What makes a better minibinder for a bacterial DUF4440 domain-containing protein

The target's sequence: MEAVARTRDVGTEPDHELLEQLNRDYIRSVETSDVRRFDEILADDFLCSKPDGSLIDRQEFLRQTALPSMLSNLEAHDVNIRITGDFAIIHARTSYRLAGGAAGSGRYTDIWARRGGNWLAVAAHVTRC

The starting binder's sequence: SISIFALNLYAYLPLNPPPDEYDSLLKYLKRKLKKAEKEGAPEEIIEFYKASIEQVEELIEEQKKQ

In silico complex, binder last:
Amino acid sequence: MEAVARTRDVGTEPDHELLEQLNRDYIRSVETSDVRRFDEILADDFLCSKPDGSLIDRQEFLRQTALPSMLSNLEAHDVNIRITGDFAIIHARTSYRLAGGAAGSGRYTDIWARRGGNWLAVAAHVTRC
Amino acid sequence: SISIFALNLYAYLPLNPPPDEYDSLLKYLKRKLKKAEKEGAPEEIIEFYKASIEQVEELIEEQKKQ
Repeated sequence: MEAVARTRDVGTEPDHELLEQLNRDYIRSVETSDVRRFDEILADDFLCSKPDGSLIDRQEFLRQTALPSMLSNLEAHDVNIRITGDFAIIHARTSYRLAGGAAGSGRYTDIWARRGGNWLAVAAHVTRC
Repeated sequence: SISIFALNLYAYLPLNPPPDEYDSLLKYLKRKLKKAEKEGAPEEIIEFYKASIEQVEELIEEQKKQ
């Protein structure tokens, strides 16, 4: 019987693999307007700080995701996942092609929390470069 | 403006684009708007393209003032 006496190591390899997959799903869902996937992985209290200085909630984020995507070839680079307890931070740089053909890049910092056994996104902060 | 805050486009534009980079995007958006109007797309999609065009036009004007 080990459950109560054992210190939980939430920075294990299974959590890291889960967060890597969630990060890929997030990026793909931005590019493809995948509202259903975001509805699954965003926490109820999710907030996004956008480069224009706005702070949008979950409902508004989903509404904006449903609009036509302006991106192609969206990729994350230099992905750094830091896990402490039931809390995780993902840093990454992005590259993409805008509609009209221009190349673009950005950076994000996303906050994830384990709630009820599931990792959910609770915050995103996006900058453009 | 509320239309700027509603758009994902701003999140992905370069901070210091070459002067003509917005022109290609503007041309694309105008083509997509014309197509959406001709095909009777949902009003939200038409408004999205109109607002995106206004945002890009505002950015072009801001760039000219520098």

Every structure and binding outcome here is predicted by computation rather than measured.

Does N8L give the target a stronger predicted partner than the template, the best design so far? No, an equivalent one. Asn8, in the binder's first helix, hydrogen-bonds to target Lys50, whereas leucine cannot and only grazes it. That bond appears dispensable, and the starting design remains the template.

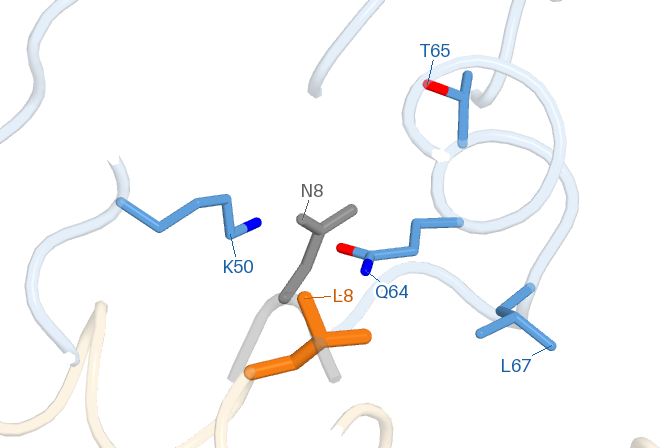
N8L is shown near target Lys50, Gln64, Thr65 and Leu67, with the old side chain gray, the new one orange and target residues blue. The close-ups each come from a single predicted structure, whose polar contacts are dashed; a bond that most other predictions lack is treated as absent in the text.

Is the L15E+E21L variant expected to bind more poorly than the template? No, binding is comparable. Binder loop residue Leu15 lies against target Arg128 and Cys129, while glutamate only brushes Arg128, forming no salt bridge. In the second helix, leucine loosens Glu21's contact with target Ala102. Neither change is kept.

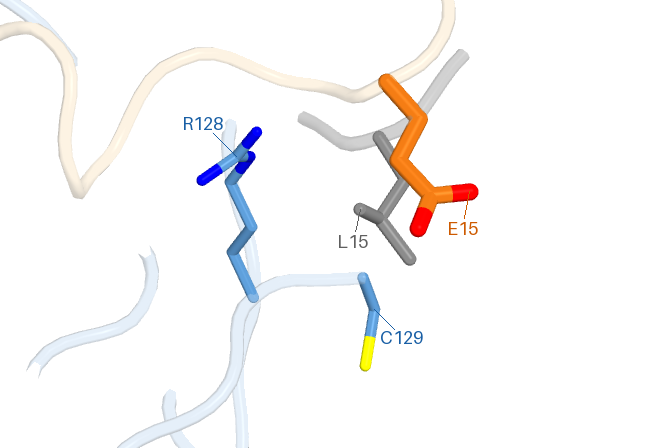
L15E is shown with target Arg128 and Cys129.

Up, down or flat: predicted binding after L13I? Flat. Binder Leu13 rests on target Leu98 and hydrogen-bonds through its backbone to Arg128. Isoleucine, which branches closer to the backbone, only skims these residues and target Tyr96, and the binder shifts position. The template keeps leucine.

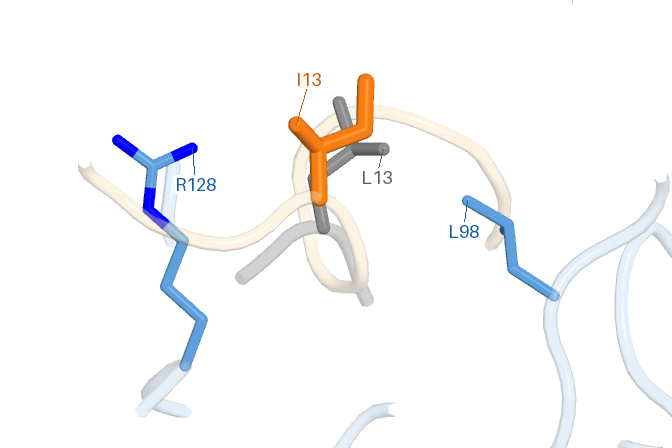
L13I is shown with target Leu98 and Arg128.

Does A11S improve modelled binding, or is it a liability? Neither; it is neutral. Serine sits against target Pro51 as the binder's alanine does, and binder Leu7 gains contact with target Asp52. Either small side chain seems to fit, and alanine stays.

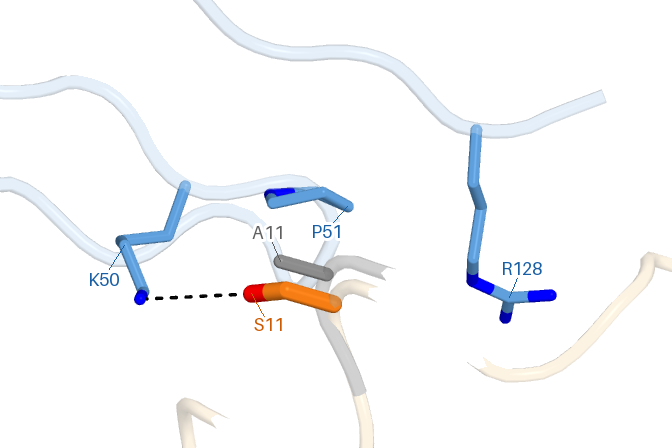
A11S is shown with target Lys50, Pro51 and Arg128.

Does A6Y+Y10W+L29V make a stronger predicted partner? No, an equivalent one, so the template stands. Binder Ala6 grazes target Gln64, but tyrosine there finds no lasting contact. Trp10 keeps Tyr10's contact with target Asp52 and its backbone bond to Arg128, while losing the side-chain bond and packing with that arginine. The shorter Val29 hardly reaches target Met70, on which Leu29 rests. Binder Pro14 gains contact with target Leu98, perhaps offsetting these losses.

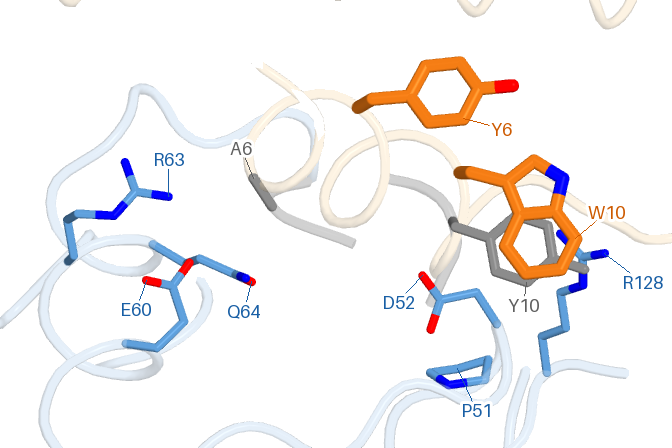
Y10W and A6Y are shown with target Pro51, Asp52, Glu60, Arg63, Gln64 and Arg128.

Is it true that Y12Q+P19A weakens predicted binding? No, binding is comparable, and the template is unchanged. Binder Tyr12 nestles against target Leu71 and Tyr96. Glutamine keeps the backbone bond to Tyr96 but lies against target Pro51 and Arg128 as the binder shifts. Binder Tyr10 trades target Asp52 and Arg128 for Tyr26, while binder Asn8 and Leu9 meet target Leu71 and Phe61, respectively. Binder position 19 has no lasting contact either way.

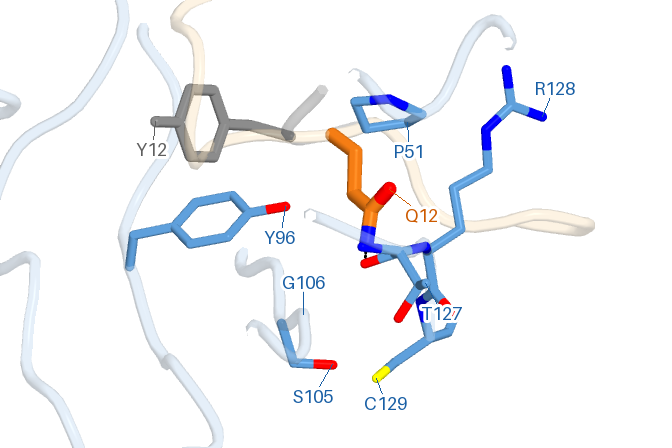
Y12Q is shown with target Pro51, Tyr96, Ser105, Gly106, Thr127, Arg128 and Cys129.

Up, down or flat: computed binding after A6F+Y12M+L15A? Flat, and none is kept. Binder Phe6 finds no stable partner. Met12 gives up tyrosine's contacts, including the backbone bond, and settles on target Met70 and Leu98, plausibly exchanging one hydrophobic patch for another. Ala15 retains only a trace of leucine's contact with target Arg128 and none with Cys129.

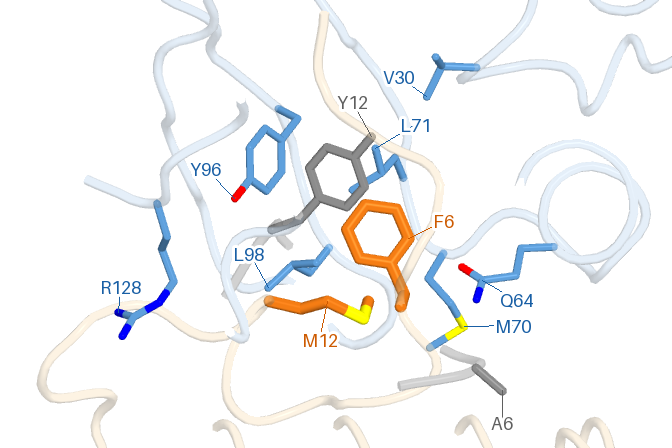
Y12M and A6F are shown with target Val30, Gln64, Met70, Leu71, Tyr96, Leu98 and Arg128.

Does A6L+L15E help predicted binding, or hurt it? Neither, so the template holds. Binder Leu6, like the other large residues tried there, stays clear of the target. Glu15 again loses leucine's packing and only brushes target Arg128, while binder Leu25 picks up target Gly100. Leu15's packing seems to matter little in this template.

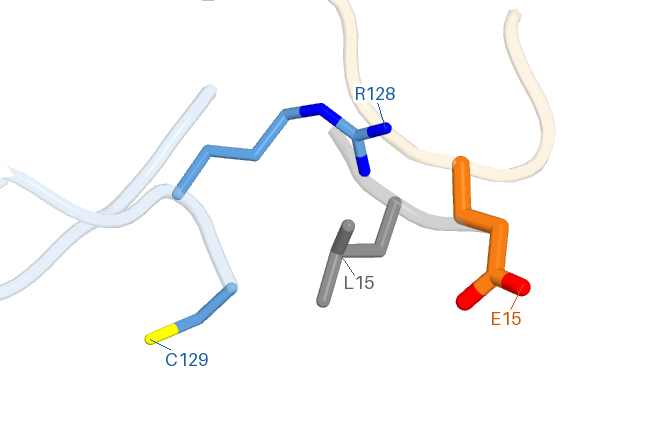
L15E is shown beside target Arg128 and Cys129.

Does F5Y+Y12F give the target a stronger predicted partner? Yes, and it becomes the template. Binder Phe12 keeps tyrosine's contacts with target Leu71 and Tyr96 and adds Val30, so shedding the hydroxyl may suit this hydrophobic patch. Binder position 5 moves its glancing contact from target Gln64 to Arg63 and Leu67, and neighboring Ile4 gains a backbone bond to Arg63. Either change could be responsible.

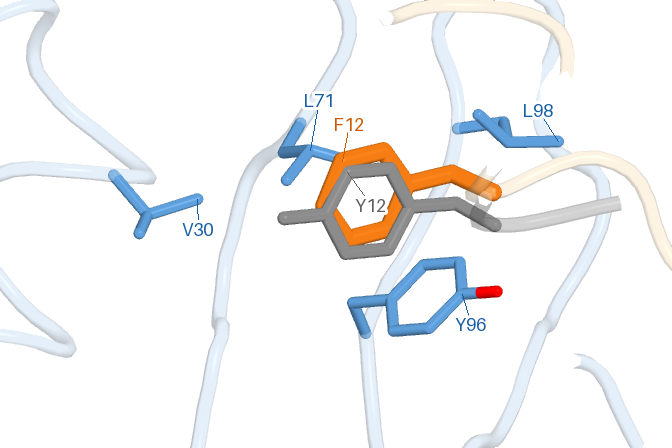
Y12F is shown with target Val30, Leu71, Tyr96 and Leu98.

Is the N8K variant expected to bind more poorly? No, it is predicted to bind more strongly, and Lys8 joins the template. The binder gives up Asn8's bond to target Lys50. Lysine instead lies along target Leu67 and hydrogen-bonds to Ser33 and the backbone of Gln64, Thr65, Leu67 and Pro68. Backbone carbonyls where a helix ends are good partners for an amino group, which probably explains why lysine helps where leucine does not.

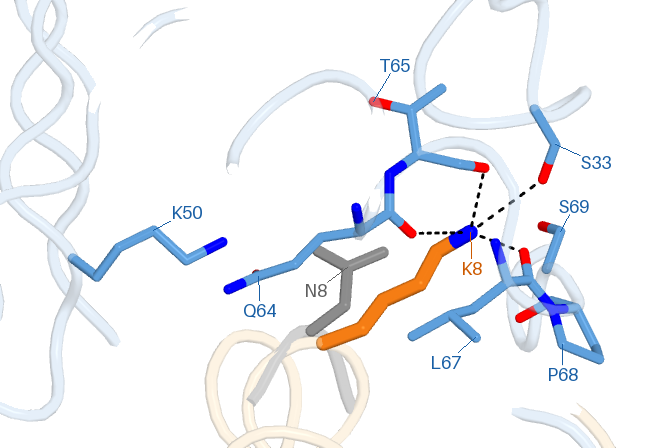
N8K is shown with target Ser33, Lys50, Gln64, Thr65, Leu67, Pro68 and Ser69.

Up, down or flat: predicted binding after L13I+L15Y+E21D? Sharply down, with no reliable bound arrangement, so all are discarded. In the template, binder Leu13 bonds through its backbone to target Arg128, Leu15 rests on Arg128 and Cys129 with a backbone bond to the latter, and Glu21 meets Ala102. L13I alone is tolerated in the starting design, which casts suspicion on the other changes or the combination.

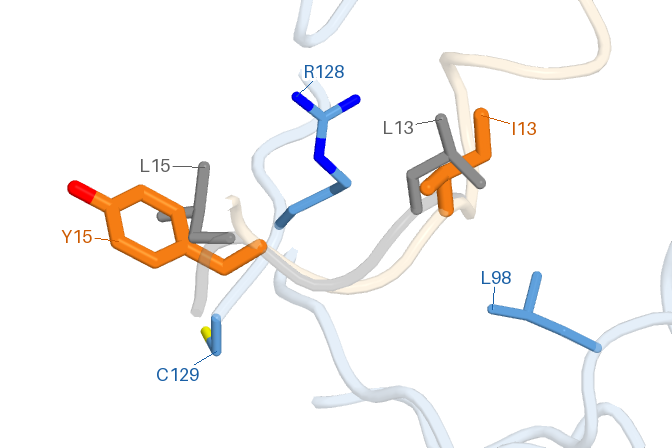
L15Y and L13I are shown with target Leu98, Arg128 and Cys129.

Does A11R+P14V+E44Y improve modelled binding, or is it a liability? It is a severe liability, leaving no trustworthy complex, and is dropped. Binder Ala11 sits against target Pro51, where arginine may be too large. Binder Pro14, which skims the target around Leu98 and Arg128, may hold its loop in shape. Glu44, in the third helix, only grazes target Leu67. The blame cannot be assigned to any single change.

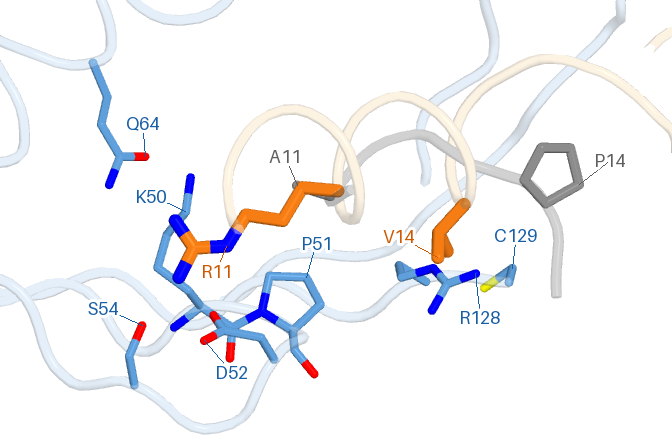
A11R and P14V, overlaid on the template's pose, are shown with target Lys50, Pro51, Asp52, Ser54, Gln64, Arg128 and Cys129.

Does L7Q make a stronger predicted partner? Yes, and it is carried forward. Binder Leu7 simply leans on target Asp52. Glutamine keeps that contact and hydrogen-bonds to target Asp52 and Gln64, while binder Ile2 also comes to rest on Asp52. An amide, able to donate and accept hydrogen bonds, seems a better match for this polar surface.

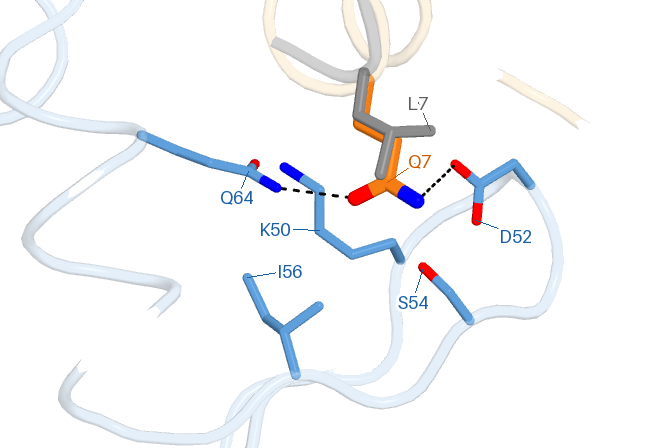
L7Q is shown with target Lys50, Asp52, Ser54, Ile56 and Gln64.

Is it true that P14D+E21D weakens predicted binding? Yes, greatly: no dependable binding position emerges, and the template stands. Binder Pro14 now rests on target Leu98 and bonds through its backbone to Arg128, while Glu21 meets Ala102. Aspartate may loosen the loop at 14 or fall short at 21. Each position has also been changed in another steep decline, but never alone.

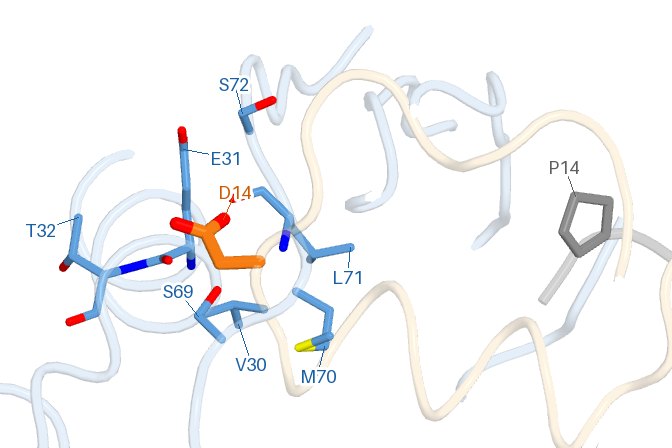
P14D, overlaid on the template's pose, is shown with target Val30, Glu31, Thr32, Ser69, Met70, Leu71 and Ser72.

Up, down or flat: computed binding after I4R? Far down, with no credible complex, so the template keeps isoleucine. Binder Ile4, in the loop before the first helix, bonds through its backbone to target Arg63. Another positive charge there could be repelled, but the contacts do not establish a cause.

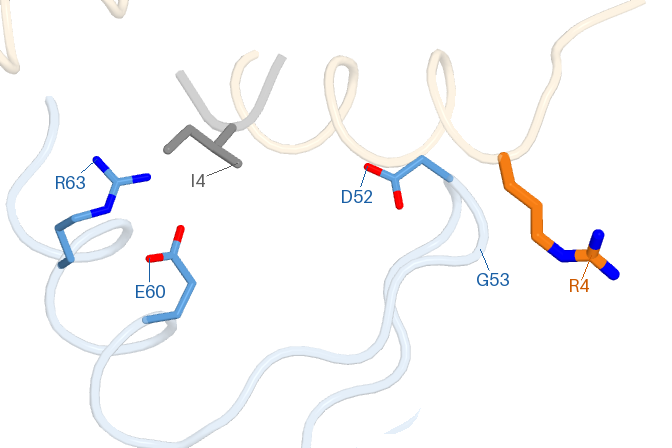
I4R, overlaid on the template's pose, is shown with target Asp52, Gly53, Glu60 and Arg63.

Does I4R+P17M+S24N improve predicted binding, or is it a liability? It improves binding and becomes the template. Binder Arg4 keeps the backbone bond to target Arg63, lies against it despite their like charges, and forms a salt bridge with Glu60. Met17 reaches target Leu98 and Ala102, where proline has no lasting contact, and Asn24 settles on target Gly100, which serine only grazes. Binder Pro14 loses its backbone bond to target Arg128. Since I4R alone does so badly, repulsion cannot be the whole story: P17M, S24N or both apparently make the arginine workable.

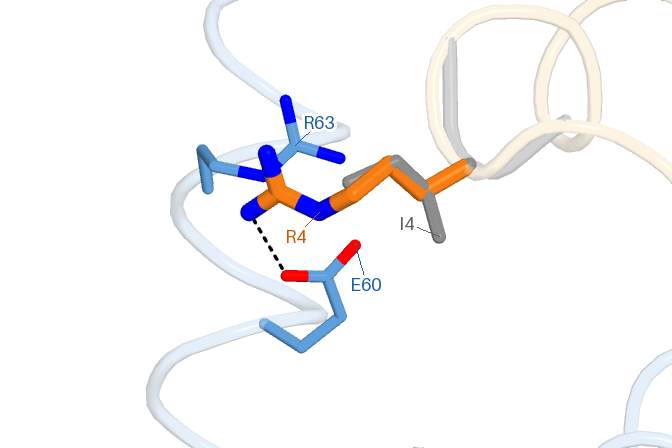
I4R is shown with target Glu60 and Arg63.

Does F12T give the target a stronger predicted partner? No, an equivalent one, and phenylalanine stays. Binder Thr12 preserves the packing with target Leu71 and Tyr96 and the backbone bond to Tyr96, so a ring seems unnecessary. Binder Gln7 regains a bond to target Asp52, while binder Leu29 loses touch with target Met70.

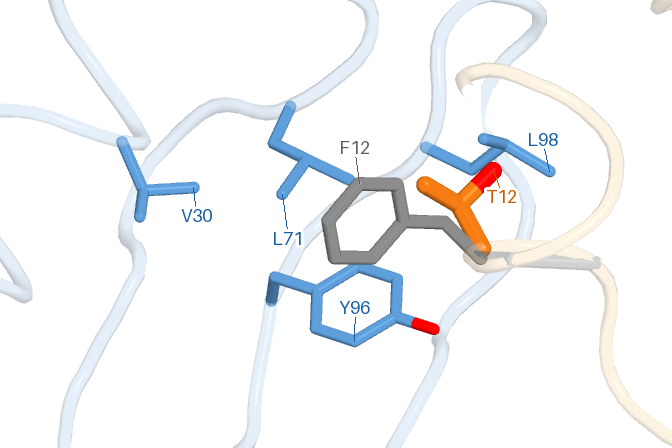
F12T is shown with target Val30, Leu71, Tyr96 and Leu98.

Is the L25S variant expected to bind more poorly? Yes, far more poorly, with no convincing bound arrangement, and it is discarded. Leu25, in the binder's second helix, rests on target Ala99. Small, polar serine probably removes that hydrophobic contact and may also weaken the binder's own fold.

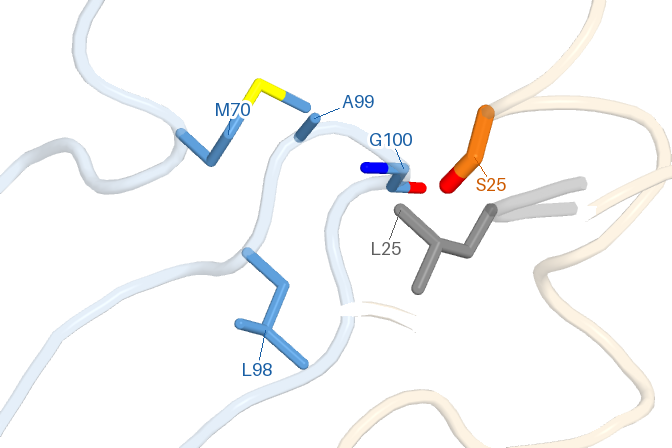
L25S is shown with target Met70, Leu98, Ala99 and Gly100.

The best design carries I4R+F5Y+L7Q+N8K+Y12F+P17M+S24N. It has a confidently modelled interface and is predicted to bind far better than the starting design.

Its sequence: SISRYAQKLYAFLPLNMPPDEYDNLLKYLKRKLKKAEKEGAPEEIIEFYKASIEQVEELIEEQKKQ

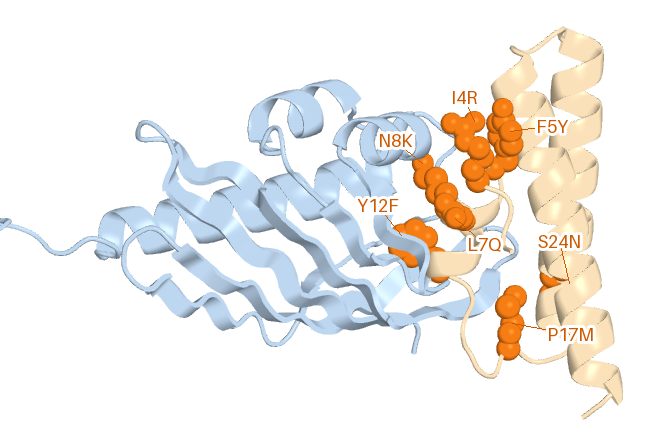
The final complex shows the target in pale blue, the binder in pale orange and side chains that differ from the start as orange spheres.

The predictions favor a binder that combines well-placed polar groups with hydrophobic packing. The clearest gains come from binder Lys8, reaching target Ser33 and the backbone around Gln64 to Pro68, and from binder Gln7, beside target Asp52, Ser54 and Gln64. Binder Leu25 appears important against target Ala99. Binder Leu9, Tyr28, Leu29, Ile45, Phe48 and Tyr49 cover the target's loop from Leu67 to Met70, though most go untested.

Small residues suit binder position 11, beside target Pro51, and position 12 accepts varied side chains, usually with a backbone bond to target Tyr96. Binder Tyr10, Leu13 and Leu15 hold the region around target Arg128 and Cys129. Arginine at binder position 4, paired with target Glu60, is favored only in the company of Met17 and Asn24. The predictions argue against I4R alone and L25S, show no benefit from bulk at position 6, and suggest caution in replacing Pro14 or shortening Glu21, although those changes are seen only in combinations.